The target was an I78 family peptidase inhibitor from Sphingomonas.

Target sequence: MLWLLVLAAMPQEEVGPQEDAGVCAAGQAEVLVGERYRRGVPTRAKRLSGARTVRVMWPGQMVTMDFREDRINVRVDYRRRIVAVRCG

Starting minibinder sequence: GLAEAEKYAKLTNYYAYVGDKKNAREAFEKLEKVAGKKDPDQLSVLFQTAGAVAQYNKKEGRKWLLELKKKYSSDPEAVELIDDILANQ

Here is the predicted structure of the unmutated complex.
């Protein structure tokens, strides 16, 4: 009788084929909601979402109504708090 | 007060977005006049509005932020916020 110790190589987490395509998934970037805006937030938002680009939306800012699957939006209020993060 | 600062912030944003530099600057100067009595919330409105302008017109918005940084250089919290906004540009 052979007992296999399963130190199996874990299935490698699939890195999507498009790190270069930058498809945004907002889930992990939602940890930013409630934080004060500081430098480095755009970089963290891109890393956490996989997005290629970031749009920081200051209060009252006019923005295009388009949807971009490669963009994470970070909305800031007048008290410098991040109030929403969303792909689009 | 804050409502008046928000009014001029919206006007500044609109004019800068449509490319009307003269009216954008005039609205921004009115915003600064309202905010310049050192209410932290109104100063935040002022600095973030310049940040929004930088997203429509990078050169103009950065110019405004650098001017504000010089003007408010004795206020460490103002300088910190301005620098955090500049780093996004």

All structures and effects on binding were computed, and none was measured.

The first round changed the binder's leucine 2 to phenylalanine, at a position in helix 1 with no lasting target contact. The variant was predicted to bind more weakly. The new ring lay against target Tyr78, while binder Asp84 lost its salt bridge to target Arg80 and other helix 5 contacts formed. Accommodating the ring may have shifted the binder unfavorably.

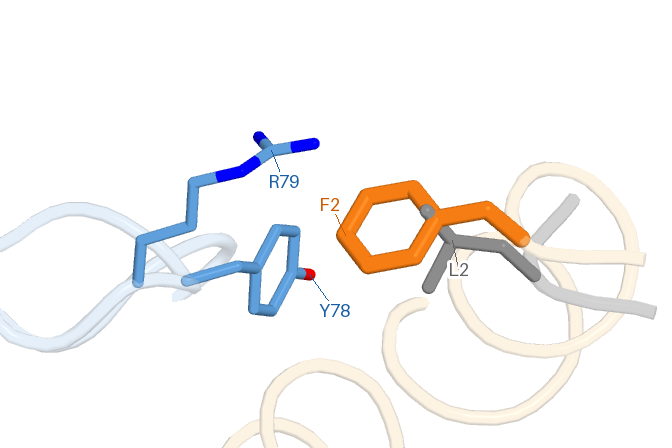
Leucine 2 to phenylalanine beside target Tyr78 and Arg79, with the old side chain gray, the new one orange and target residues blue. The close-ups each come from a single predicted structure, whose polar contacts are dashed; some don't hold up in repeat predictions, and the text doesn't count them.

Round 2 changed valine 45 to asparagine in binder helix 3, where the valine rested against target Tyr78. This was computed to be strongly unfavorable. No reliable complex emerged, perhaps because a polar amide was a poor substitute for a compact hydrocarbon beside the aromatic ring.

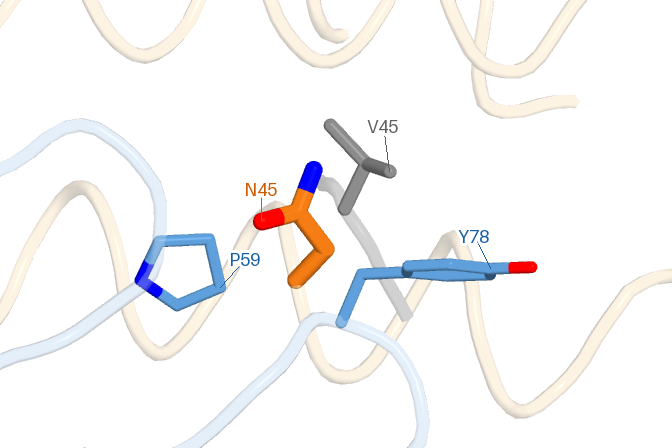
Valine 45 to asparagine, with target Pro59 and Tyr78.

Binder Asp84, in helix 5, lay against target Arg38 and Arg39 and formed salt bridges with Arg39 and Arg80. Round 3 changed aspartate 84 to glutamate, and predicted binding became much weaker. The binder could not be placed with confidence. Since the charge was preserved, the extra methylene may have carried the carboxylate out of position.

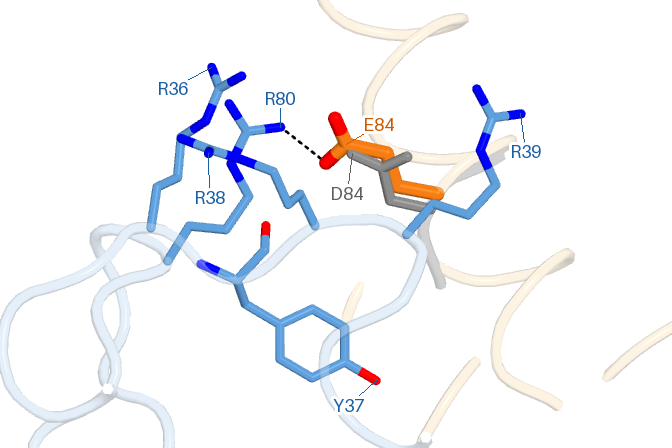
Aspartate 84 to glutamate, with target Arg36, Tyr37, Arg38, Arg39 and Arg80.

Round 4 returned to the binder's contact with target Tyr78, changing valine 45 to tyrosine. The computed effect was again strongly unfavorable, and the binding mode was unresolved. Together with the asparagine result, this suggested a site that needed a side chain both small and nonpolar.

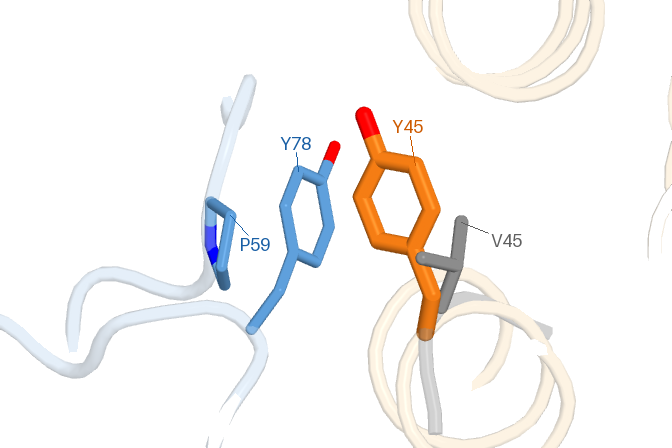
Valine 45 to tyrosine, overlaid on the earlier design's pose, with target Pro59 and Tyr78.

In round 5, the change was glutamine 55 to histidine in binder helix 3. The glutamine hydrogen-bonded to target Gln61 and the backbone of target Val56. Weaker binding was predicted, with no dependable placement of the binder. A rigid imidazole may have fitted this spot less readily than a flexible amide.

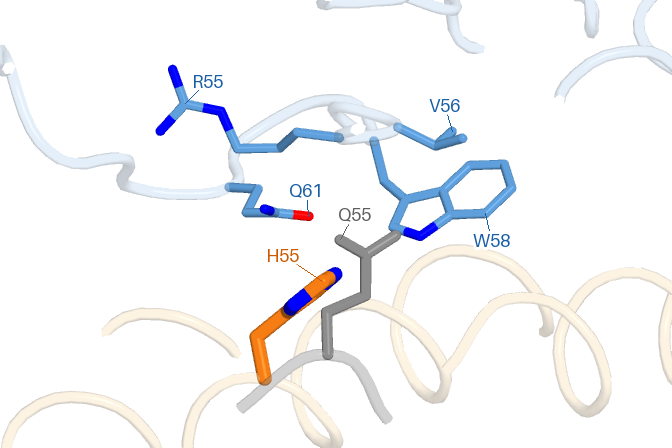
Glutamine 55 to histidine, with target Arg55, Val56, Trp58 and Gln61.

Round 6 changed glutamine 48 to methionine, also in binder helix 3. The glutamine touched target Trp58 and Pro59 and hydrogen-bonded to the backbone of target Asp77 and Tyr78. The variant was predicted to bind more tightly and became the working design. Methionine kept the Trp58 and Pro59 contacts and reached target Val76 and Arg80. Better nonpolar packing apparently outweighed the loss of the glutamine's hydrogen bonds and of another between binder Ser44 and the target Tyr78 backbone.

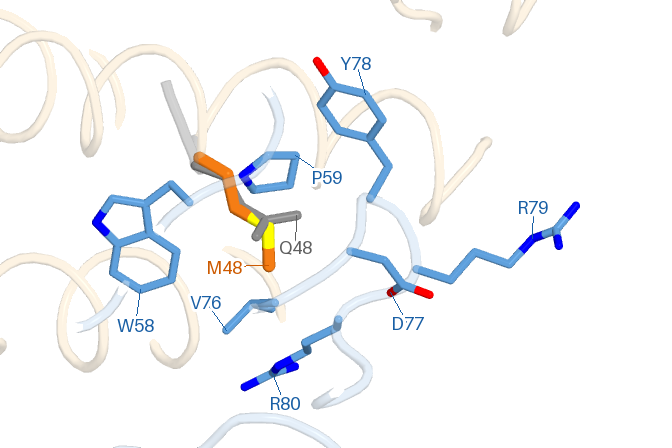
Glutamine 48 to methionine, with target Trp58, Pro59, Val76, Asp77, Tyr78, Arg79 and Arg80.

Round 7 changed leucine 81 to tyrosine in binder helix 5, where the leucine leaned on target Arg80. Compared with the working design, this was computed to be highly unfavorable. The prediction settled on no trustworthy arrangement, possibly because the longer, rigid ring crowded the interface.

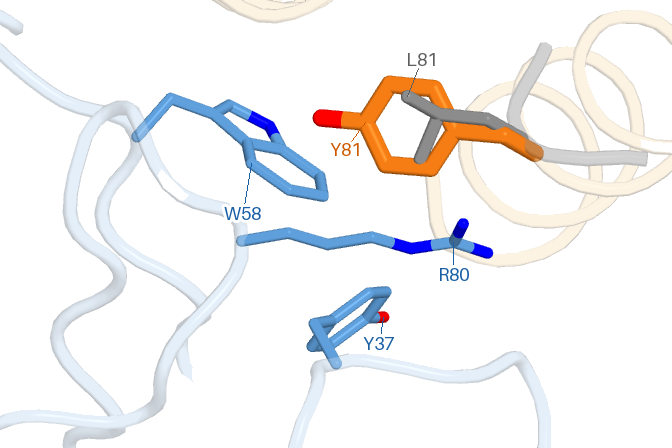
Leucine 81 to tyrosine, overlaid on the earlier design's pose, with target Tyr37, Trp58 and Arg80.

Binder Ala52, in helix 3, sat against target Trp58 and Gln61. Round 8 changed alanine 52 to glutamine, giving a variant predicted to bind more weakly. The glutamine instead touched target Gly60 and hydrogen-bonded to target Tyr78, while binder Tyr56 left target Gln61 and helix 5 rearranged its contacts. The longer side chain probably disturbed a close fit that a methyl group allowed.

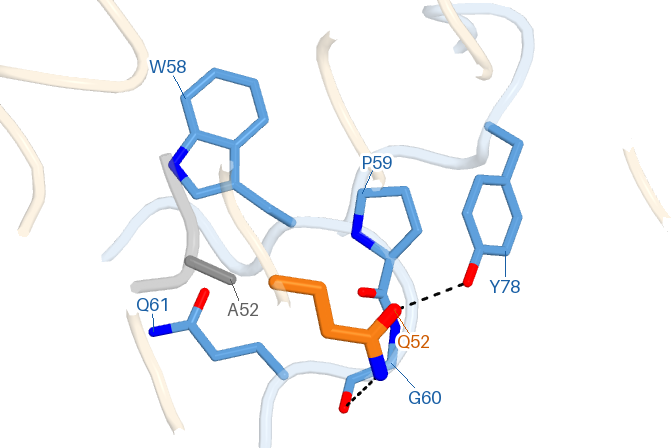
Alanine 52 to glutamine, with target Trp58, Pro59, Gly60, Gln61 and Tyr78.

Round 9 changed glutamate 80 to glutamine in binder helix 5, where the glutamate formed a salt bridge with target Arg38. Predicted binding was essentially unchanged, and the glutamate was kept. The glutamine only grazed target Arg39, while binder Asp84 exchanged its salt bridge to target Arg80 for a hydrogen bond to the Arg39 backbone. The charge at binder position 80 thus appeared dispensable.

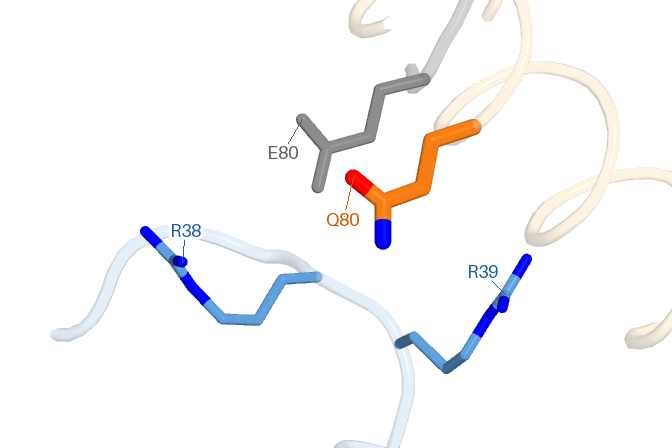
Glutamate 80 to glutamine, with target Arg38 and Arg39.

In round 10, the change was serine 44 to leucine in binder helix 3, where the serine by then only brushed target Tyr78. It was computed to be unfavorable. Although the leucine made contact with target Arg79, its branched bulk may have hindered the helix's approach to that loop.

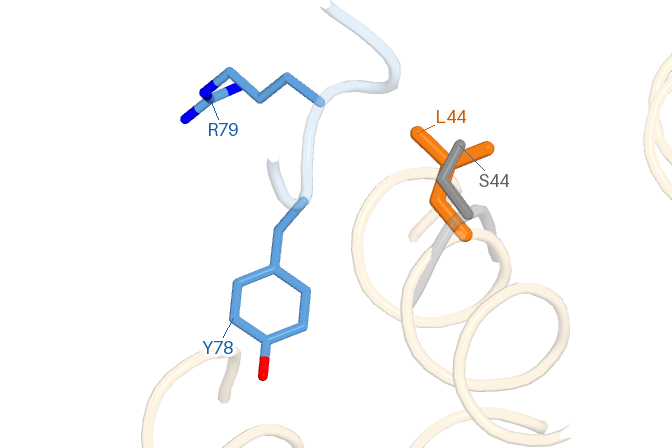
Serine 44 to leucine, with target Tyr78 and Arg79.

Round 11 changed isoleucine 85 to tyrosine in binder helix 5, at a contact with target Trp58. Much weaker binding was predicted. The tyrosine touched target Tyr37 as well as Trp58, but binder Tyr56 no longer lay against target Met62, and binder Asp84 and Ala87 lost contacts with target Arg80 and Arg39, respectively. The ring seemed to gain its contact by displacing other parts of the interface.

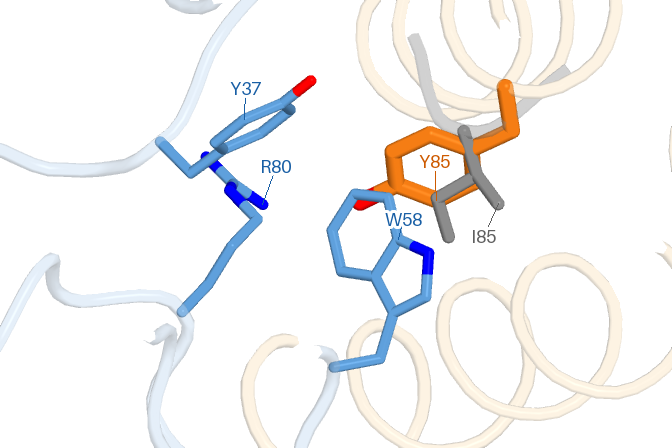
Isoleucine 85 to tyrosine, with target Tyr37, Trp58 and Arg80.

Round 12 changed serine 73 to lysine in a binder loop, where the serine had no persistent target contact. The change was computed to be favorable and joined Met48 in the working design. The lysine also stayed clear of the target, although binder Ser44 and Asp84 gained hydrogen bonds to the backbone of target Tyr78 and Arg39, respectively. Any benefit was presumably indirect, and the contacts did not reveal its cause.

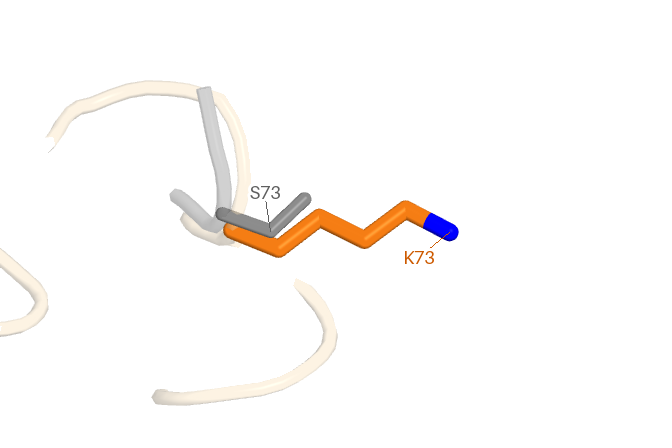
Serine 73 to lysine, with no target residue close enough to be drawn.

Binder Asp83, in helix 5, made only glancing contact with target Arg39. Round 13 changed aspartate 83 to glutamate, which left predicted binding about the same and was not retained. The longer side chain formed a salt bridge with Arg39, but such a pair at the interface edge may barely repay the cost of displacing water.

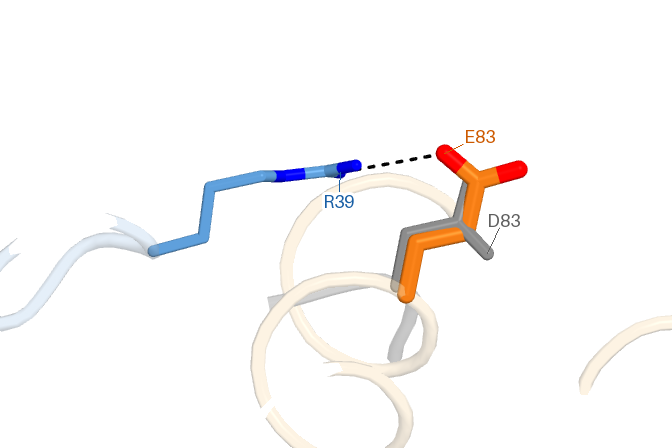
Aspartate 83 to glutamate, with target Arg39.

Round 14 changed the binder's methionine 48 to glutamate. In the working design, the methionine nestled among target Trp58, Pro59, Tyr78 and Arg80. The variant was predicted to bind far more weakly, and no convincing complex was obtained. Despite the nearby arginine, burying a carboxylate here was probably costly, consistent with a preference for nonpolar methionine over both glutamine and glutamate.

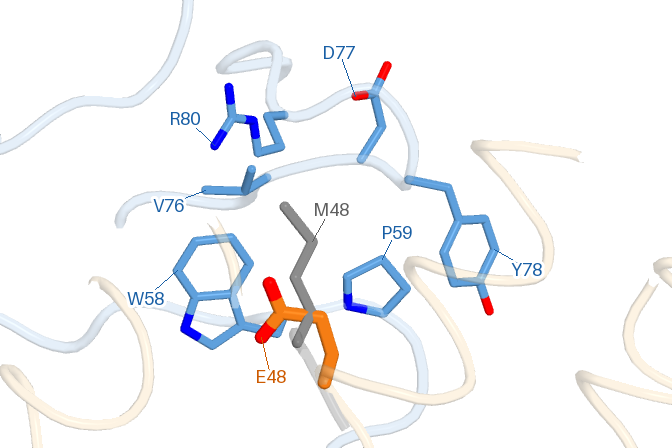
Methionine 48 to glutamate, with target Trp58, Pro59, Val76, Asp77, Tyr78 and Arg80.

In round 15, the change was alanine 52 to lysine, at the binder's contact with target Trp58 and Gln61. A strongly unfavorable effect was computed, and the binder's position was left uncertain. As with glutamine, length was the likely problem, perhaps compounded by a positive charge facing an arginine-rich target.

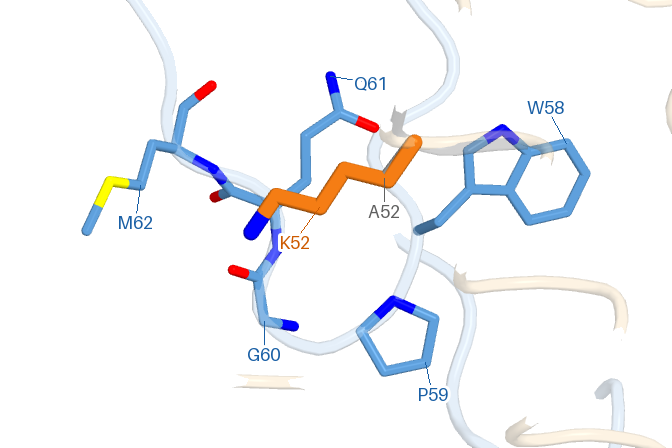
Alanine 52 to lysine, overlaid on the earlier design's pose, with target Trp58, Pro59, Gly60, Gln61 and Met62.

Round 16 changed tyrosine 14 to tryptophan in binder helix 1, where the tyrosine skimmed target Met62. The change was computed to be neutral and was set aside. The larger ring made fuller contact with Met62, while binder Ser44 lost its hydrogen bond to the target Tyr78 backbone. Extra aromatic surface here seemed to offer little.

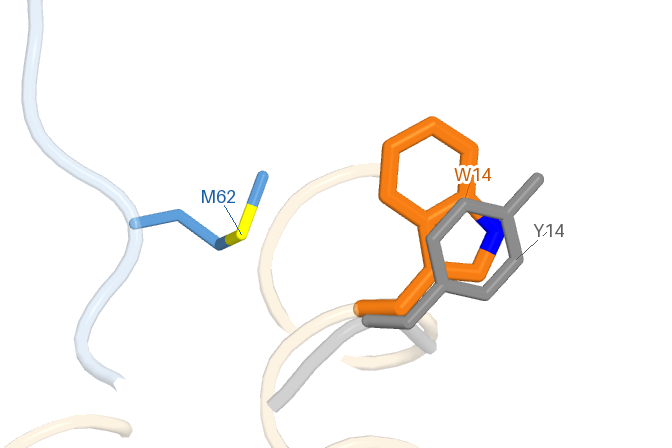
Tyrosine 14 to tryptophan, with target Met62.

Round 17 changed the binder's serine 44 to alanine, removing the hydroxyl that hydrogen-bonded to the target Tyr78 backbone. Tighter binding was predicted, and the alanine entered the working design. It rested against target Arg80, while binder Lys10 reached target Tyr78 and binder Glu80 paired with target Arg39. Binder Gln55 lost its hydrogen bonds, suggesting they were not essential, and binder Ala52 left target Trp58. Given the leucine result, a small, helix-favoring side chain probably suited position 44 better than either a hydroxyl or nonpolar bulk.

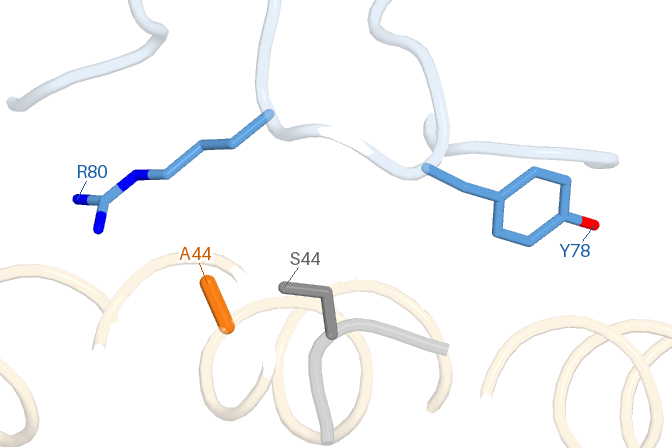
Serine 44 to alanine, with target Tyr78 and Arg80.

Round 18 changed alanine 9 to glycine in binder helix 1, where the alanine touched target Tyr78. Predicted binding hardly moved, and the alanine stayed. Glycine retained only a faint contact with the ring, implying that the methyl group contributed little.

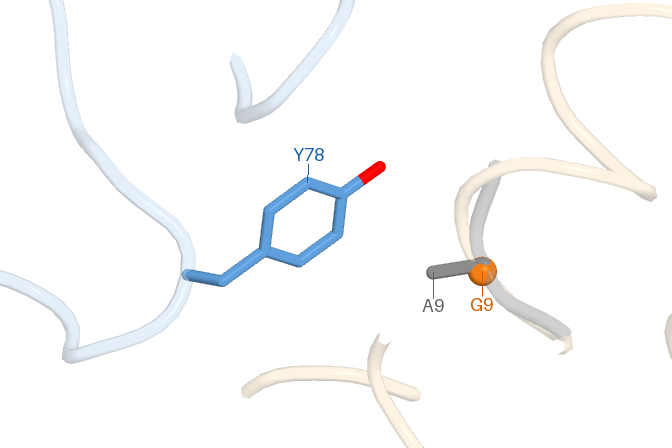
Alanine 9 to glycine, with target Tyr78.

The best design overall combined three changes: glutamine 48 to methionine, serine 73 to lysine and serine 44 to alanine. It was predicted to bind much more tightly than the starting design, with a confidently modelled interface.

Final sequence: GLAEAEKYAKLTNYYAYVGDKKNAREAFEKLEKVAGKKDPDQLAVLFMTAGAVAQYNKKEGRKWLLELKKKYKSDPEAVELIDDILANQ

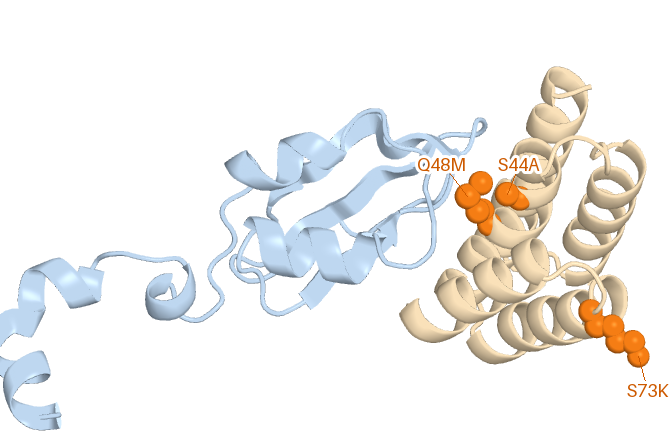
The whole final complex, with the target pale blue, the binder pale orange and side chains that differ from the start shown as orange spheres.

For this target, the predictions favored a close, largely nonpolar fit along binder helix 3. Its center was a flexible hydrophobic side chain, Met48, against target Trp58, Pro59 and Arg80. Around it, small binder residues were preferred: Ala44 against target Arg80, Val45 against target Tyr78 and Ala52 against target Gln61. Binder Gln55, favored over histidine, also met Gln61, and binder Tyr17 and Tyr56, neither of them varied, covered target Met62.

In helix 5, the predictions favored aliphatic side chains over tyrosine at binder Leu81 and Ile85, which finally contacted target Tyr37 and Trp58, respectively. They also favored the short carboxylate of binder Asp84 beside target Tyr37 and Arg39. Binder Asp41, Glu77 and Glu80 paired with target arginines, although removing the charge at position 80 or adding a salt bridge at position 83 made little computed difference. Lysine was preferred at binder position 73 for reasons that remained unclear.

The predictions argued against added bulk at binder positions 2, 44, 45, 52, 81 and 85, a polar amide at 45, a negative charge at 48 and a longer acid at 84. A new contact was of little predicted value when it disturbed the surrounding fit.